User: What chemical problem does this site on the Costars family protein ABRACL pose for a minibinder?

Target: MNVEHEVNLLVEEIHRLGSKNADGKLSVKFGVLFQDDRCANLFEALVGTLKAAKRRKIVTYAGELLLQGVHDDVDIVLLQD

Starting binder: SDEAIARALLRLVRRYFRLYRDELMRVRDRTTPRNVVRALASMIVNNEEATDGGFRVKDYSVRYLMRIVRKYADEFEDLIERLFNQ

Predicted complex (target, then binder):
């Protein structure tokens, strides 16, 4: 329940911050999500919320580990609306 | 207790470090122990399936568990520092 709610909020934030990629899907850089003040207030554990969303096939992104300052340019792509 | 929870989370962080050891070692000079703790703890506290013995992550709120990570930050960071040096 708590994780599902956070994933729903994450989708809303991707709509707010993202833009369509070449495939027509909403995409946002990890660093943009991490640095955004609203996301910082919403997500106590953003990386974990992203991993939970990936496991649920709601988003996709390359790799498994997301470290601020290292993986800021990784694209978080929304798969489901 | 808070301390017992911290001990379980420390063991989980060690396990997750080992899971991602190759990538962590590749980027060790571009990050800090504090940043690694944040990332690993974040993955653990939002993983419904994460357990350690009788400890189950799903039994606690994300806010509470992250508060414990912050309360014992020095121990978590020290663990990561040691793991990088192994």
């Amino acid at each position: 329940m708590n994780v599902e709610h956070e994933v729903n909020l994450l989708v809303e934030e991707i709509h707010r911050l993202g833009s369509k990629n070449a495939d027509g899907k909403l995409s946002v850089k990890f660093g943009v999500l991490f640095q955004d003040d609203r996301c910082a207030n919403l997500f106590e554990a953003l990386v974990g919320t992203l991993k939970a969303a990936k496991r649920r096939k709601i988003v996709t992104y390359a790799g498994e580990l997301l470290l601020q300052g290292v993986h800021d340019d990784v694209d978080i792509v929304l798969l489901q609306d | 207790s808070d301390e017992a929870i911290a001990r379980a989370l420390l063991r989980l962080v060690r396990r997750y470090f080992r899971l991602y050891r190759d990538e962590l070692m590749r980027v060790r000079d571009r990050t800090t122990p504090r940043n690694v703790v944040r990332a690993l703890a974040s993955m653990i506290v939002n993983n419904e399936e994460a357990t350690d013995g009788g400890f189950r992550v799903k039994d606690y709120s994300v806010r509470y568990l992250m508060r414990i990570v912050r309360k014992y930050a020095d121990e978590f960071e020290d663990l990561i520092e040691r793991l990088f040096n192994q």

Expert: The site mixes exposed hydrocarbon with charges of both signs, so a binder must cover greasy patches without stranding charged groups. The starting design sets helix 1 against the target's Glu64–His71 loop, helix 2 around target Val47, and helix 3 beside target Glu44. All structures and binding changes here come from computational prediction, not laboratory measurement.

User: What does Val27Ala/Arg38Gln/Glu48Arg/Val62Phe do?

Expert: Predicted affinity falls sharply. Reversing the charge at binder loop position 48 removes a salt bridge to target Arg56, and Gln38 gives up contact with target Phe34. Ala27 still touches target Val70, while Phe62 moves from target Glu44 to Val3 and Glu6. Hydrogen bonds to target Val70 and Thr49 also disappear, so no single mutation can be blamed.

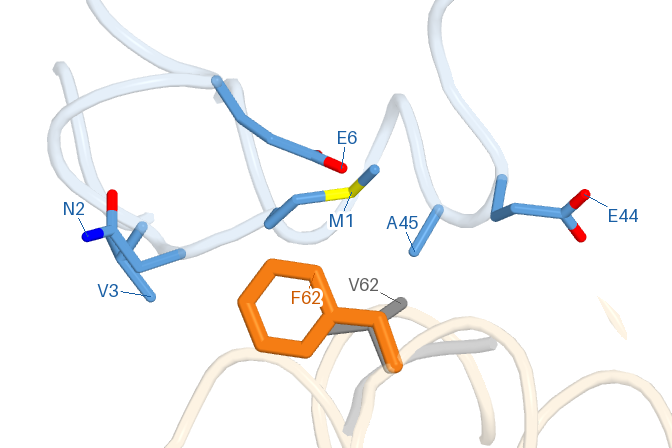
Val62Phe near target Val3, Glu6 and Glu44, with the old side chain gray, the new one orange and target residues blue. Here and below, any dashes link polar atoms that lie close in one sampled model; the text follows the consensus of the predictions, so the two can differ.

User: And Thr51Val, in a binder loop?

Expert: It ranks about the same. Neither side chain makes lasting contact with the target, so the starting design remains the incumbent, the best so far.

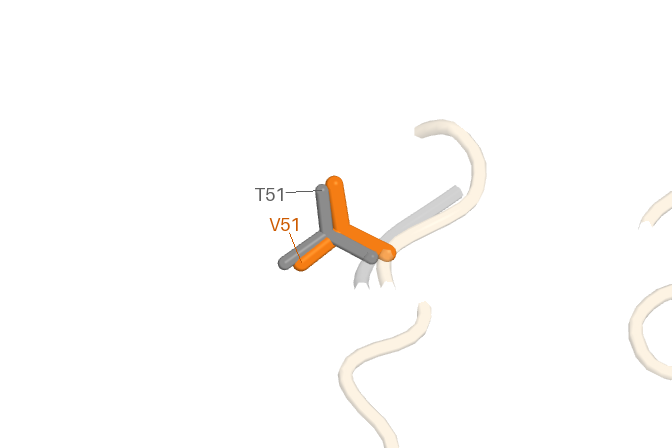
Thr51Val, with no target residue near enough to draw.

User: What about Tyr20Ser in helix 1?

Expert: It is expected to hurt badly and is dropped. Tyr20 lies against target Glu64 and hydrogen-bonds to target Lys51; with serine, no reliable binding arrangement emerges. Serine is probably too short to cover this surface.

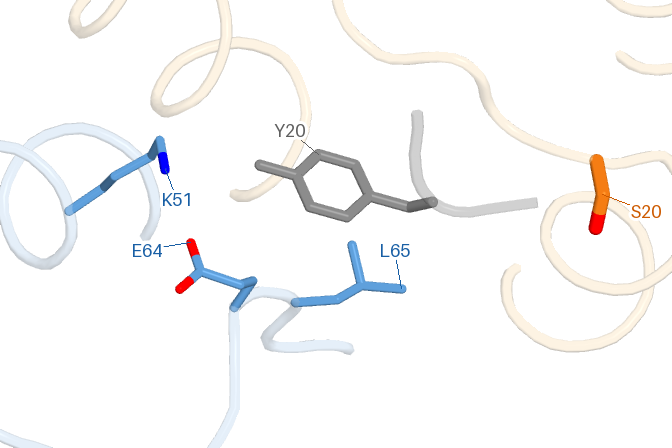
Tyr20Ser overlaid on the earlier pose, beside target Lys51, Glu64 and Leu65.

User: How does Asn35Thr/Asn47Asp/Glu49Asp/Lys58Ser fare?

Expert: It outperforms the starting design in silico and becomes the incumbent. In helix 2, Thr35 trades a hydrogen bond to the target's Gln68 backbone for nonpolar contact with Leu67. In the following loop, Asp49 gains a salt bridge to target Arg55, which Asp47 only grazes, and Ser58 stays clear of the target. Both packing and charge pairing could contribute.

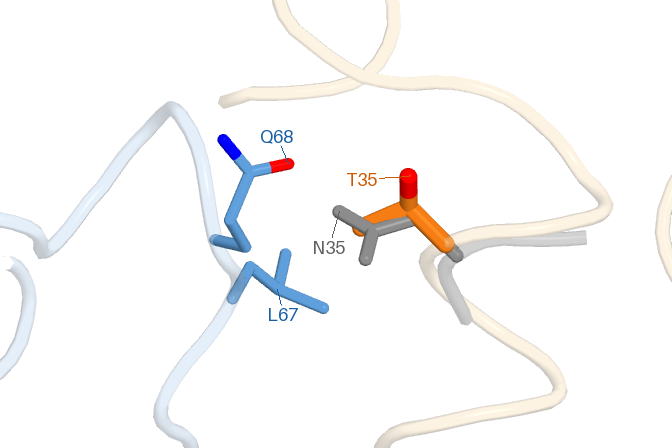
Asn35Thr beside target Leu67 and Gln68.

User: What happens with Asn46Met in helix 2?

Expert: Predicted affinity rises, and the mutation is carried forward. Asparagine hydrogen-bonds to target Thr49 and the Ala45 backbone. Methionine gives up those bonds, keeps contact with target Gly48, and rests against Thr49, Val3 and Glu6. Burying more surface with a flexible, nonpolar chain apparently outweighs the lost bonds.

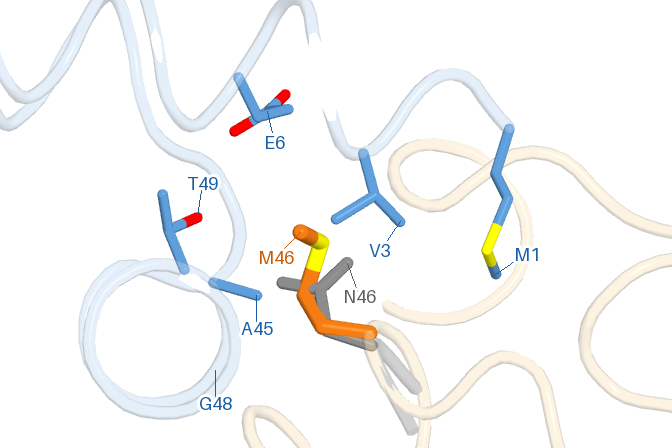
Asn46Met among target Val3, Glu6, Ala45, Gly48 and Thr49.

User: And Glu23Gln/Glu48Arg/Arg63Met/Arg70His?

Expert: This is predicted to impair binding, so the incumbent stands. Gln23 swaps a hydrogen bond to target His71 for one to the Leu65 backbone. Salt bridges vanish between binder position 48 and target Arg56, position 70 and target Glu44, and the incumbent's Asp47 and target Arg55. Met63 also leaves target Glu44. Poorer charge matching is a plausible cause.

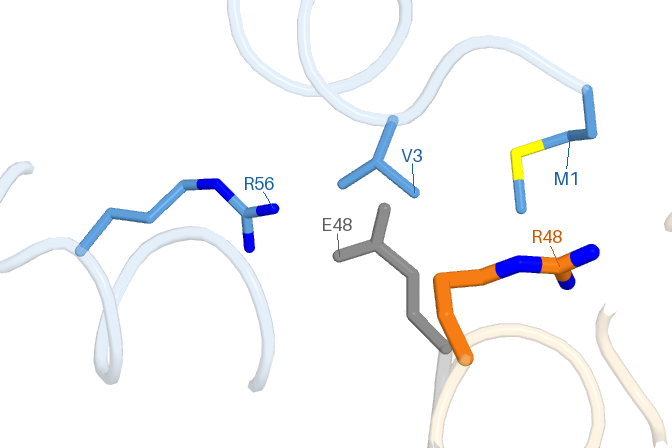
Glu48Arg near target Met1, Val3 and Arg56.

User: What does Met66Asp do in helix 3?

Expert: It ranks worse and is not kept. Methionine rests against target Glu44, whereas aspartate puts a negative charge beside it, and binder Arg70 loses its salt bridge there. Repulsion probably outweighs the new hydrogen bonds from binder Ser42 to the target backbone.

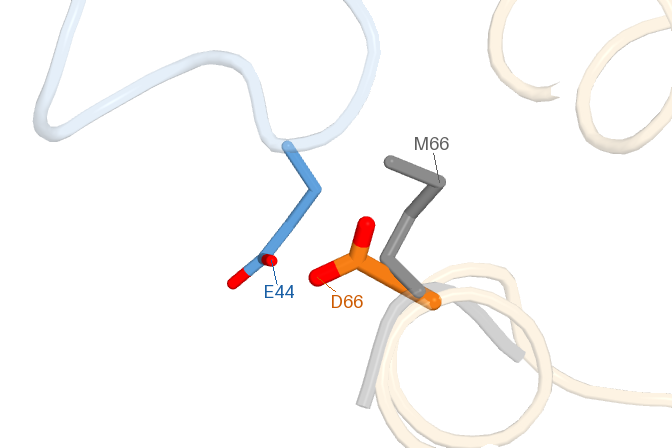
Met66Asp beside target Glu44.

User: How about Tyr20Phe/Leu24Phe/Arg30Glu/Ser58Tyr?

Expert: Predicted affinity holds steady, leaving the incumbent in place. Phe20 keeps tyrosine's contacts with target Glu64 and Leu65, suggesting that the hydroxyl is dispensable. Phe24 extends from target Leu65 to Leu67 and Tyr58 reaches target Met1, but Glu30 nearly loses target Val70. Gains and losses may cancel.

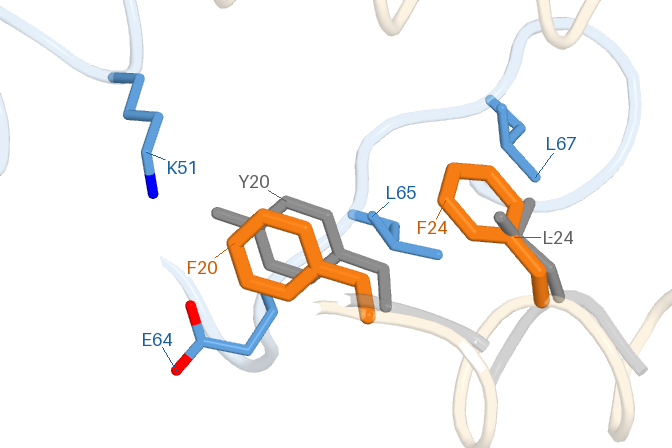
Tyr20Phe and Leu24Phe near target Lys51, Glu64, Leu65 and Leu67.

User: And Thr35Asn/Asp49Asn/Arg56Thr/Ser58Lys?

Expert: The ranking barely moves, and nothing is adopted. Asn35 returns from target Leu67 to the Gln68 backbone, binder positions 47 and 49 both lose salt bridges to target Arg55, and positions 56 and 58 contribute little contact either way. This largely undoes the earlier four-mutation gain in contacts at no evident cost, so those interactions look optional with Met46 present.

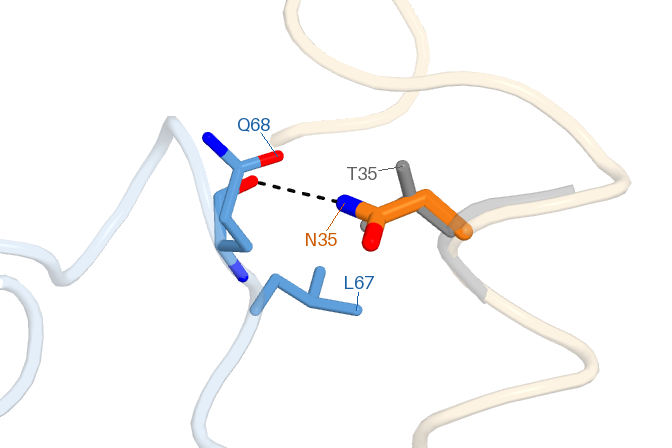
Thr35Asn beside target Leu67 and Gln68.

User: What does Tyr20Ile do?

Expert: It performs on a par with the incumbent, which stays. Isoleucine covers target Glu64 and Leu65 as tyrosine does. Together with the serine and phenylalanine variants, this suggests a need for nonpolar bulk, aromatic or not.

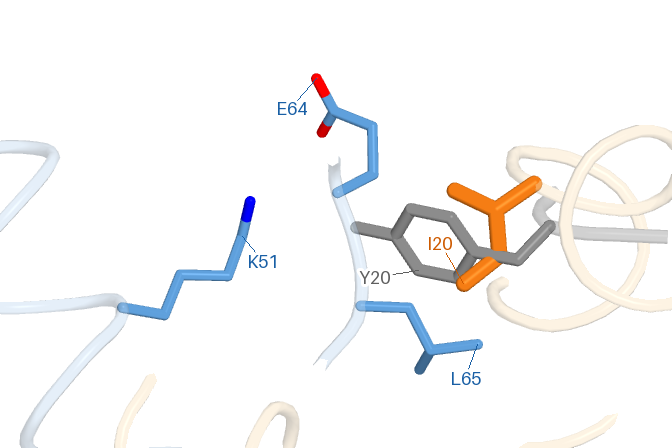
Tyr20Ile near target Lys51, Glu64 and Leu65.

User: What about Thr35Arg/Arg38Glu/Val57Pro/Arg70Lys?

Expert: Binding is predicted to stay much the same, so the incumbent holds. Arg35 leaves target Leu67 and hydrogen-bonds to Gln68, Glu38 loses target Phe34, and Pro57 drops a faint contact with target Met1. Lys70 keeps the positive charge but only brushes target Glu44, so that salt bridge seems not to be essential.

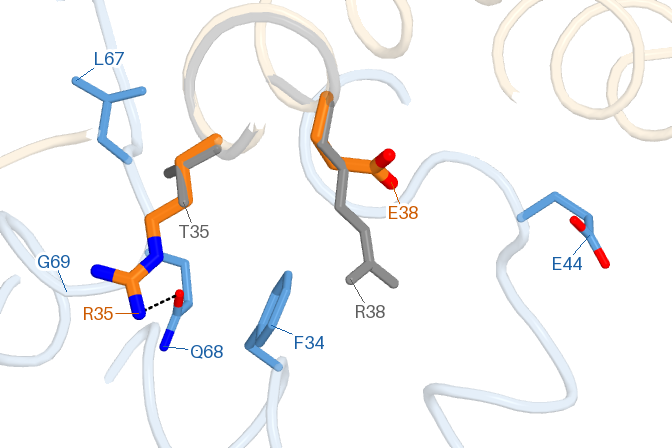
Thr35Arg and Arg38Glu near target Phe34, Glu44, Leu67 and Gln68.

User: How does Leu24Tyr/Val36Asn/Ser42Ile/Arg70Lys fare?

Expert: It underperforms severely in silico and is discarded. No dependable complex is predicted, so the new contacts are unknown. In the incumbent, Leu24 meets target Leu65, Val36 skims Leu67, and Ser42 sits against target Ala45 and Val47. Branched isoleucine might crowd that spot, or the changes at 24 and 36 might disturb helix packing. Lys70, tolerated in the previous variant, is a less likely cause.

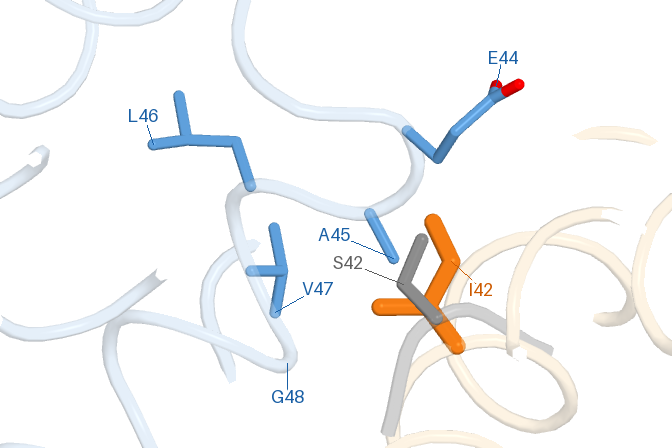
Ser42Ile beside the target stretch from Glu44 to Gly48.

User: And Ser42Asp by itself?

Expert: Predicted affinity is essentially unchanged, and serine stays. Aspartate keeps the contacts with target Ala45 and Val47 and adds hydrogen bonds to the Leu46 and Val47 backbone. These may just repay the cost of stripping water from a carboxylate.

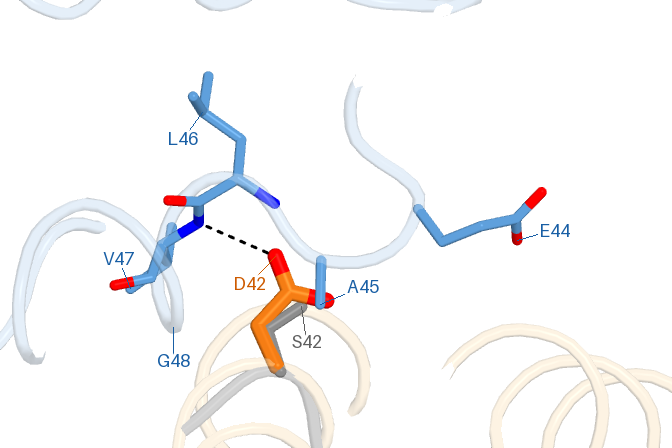
Ser42Asp next to target Ala45, Leu46 and Val47.

User: What happens with Glu23Gln/Met46Ala/Val57Leu/Arg70His?

Expert: It ranks far worse and is set aside. Ala46 touches only target Gly48, abandoning Val3, Glu6 and Thr49. Gln23 loses target His71, His70 loses target Glu44, and Leu57 makes no lasting contact. Gln23 and His70 also appear in an earlier, milder decline, which points toward the missing methionine without isolating it.

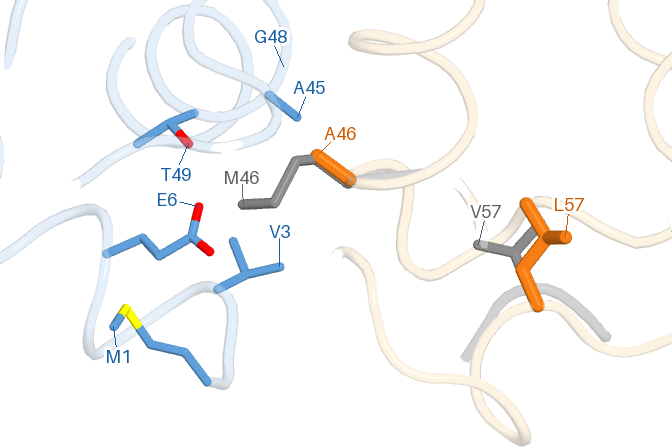
Met46Ala and Val57Leu near target Met1, Val3, Glu6, Gly48 and Thr49.

User: What about Ala39Val in helix 2?

Expert: It is expected to make little difference and is not adopted. Valine turns glancing contacts with target Val47 and Leu67 into firmer ones, but binder Ser42 and Thr31 lose their contacts with those same residues. Packing seems redistributed rather than increased.

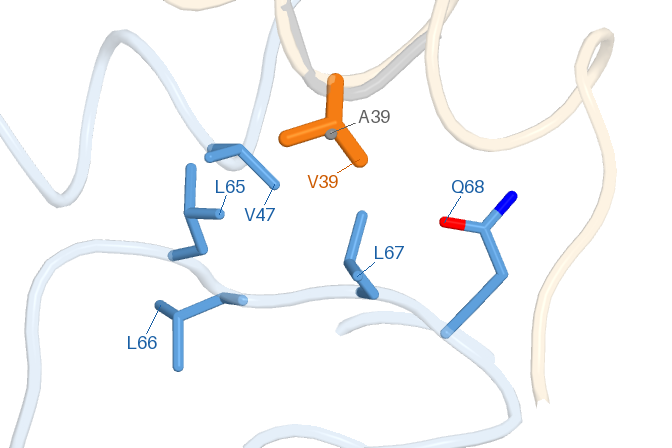
Ala39Val near target Val47, Leu66 and Leu67.

User: And Glu23Gln/Val36Gly/Ala39Asn/Met46Tyr?

Expert: Predicted affinity drops steeply, and no trustworthy arrangement remains to show new contacts. Glycine may loosen helix 2, Asn39 brings a polar group where alanine borders target Val47 and Leu67, and rigid tyrosine may not fit methionine's space by target Gly48. Glu23's bond to target His71 is also at risk. These causes cannot be separated.

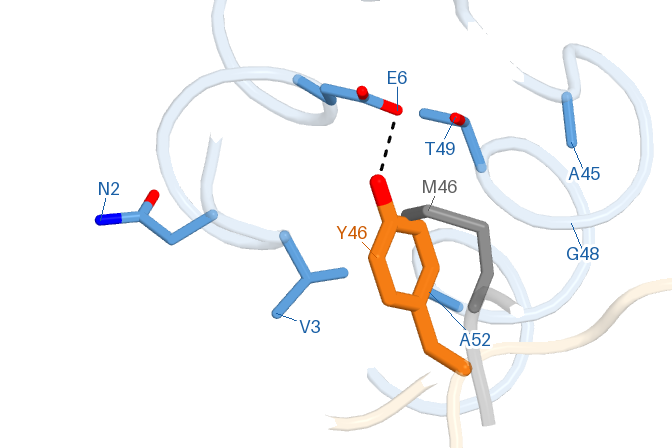
Met46Tyr near target Val3, Glu6, Gly48 and Thr49.

User: Which design is best overall, and what does this target want?

Expert: The best carries Asn35Thr/Asn46Met/Asn47Asp/Glu49Asp/Lys58Ser. It ranks far better than the start, with a confidently predicted interface.

Final binder: SDEAIARALLRLVRRYFRLYRDELMRVRDRTTPRTVVRALASMIVMDEDATDGGFRVSDYSVRYLMRIVRKYADEFEDLIERLFNQ

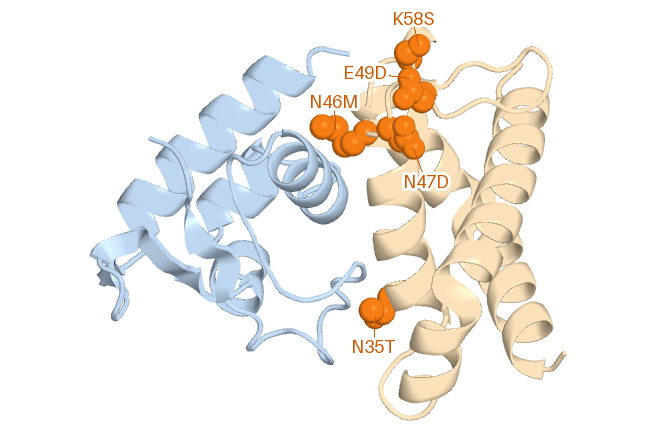
The final complex, with the target pale blue, the binder pale orange and the mutated side chains as orange spheres.

The predictions most clearly favor nonpolar coverage at two binder positions: methionine at 46, spanning target Val3, Glu6, Gly48 and Thr49, and a sizeable side chain such as tyrosine or isoleucine at 20, over target Glu64 and Leu65. Binder Leu24, Val27 and Met43 add contact with target Leu65, Val70 and Val47, while serine or aspartate at 42 suits the backbone near target Val47.

Around these, the predictions lean toward an acidic loop at binder positions 47–49, facing target Arg55 and Arg56, and neutral or positive side chains facing target Glu44, though several of those salt bridges appear dispensable. They disfavor serine at 20 and aspartate at 66. Arginine at 48, isoleucine at 42, and alanine or tyrosine at 46 also warrant caution, but that evidence comes only from combined mutations.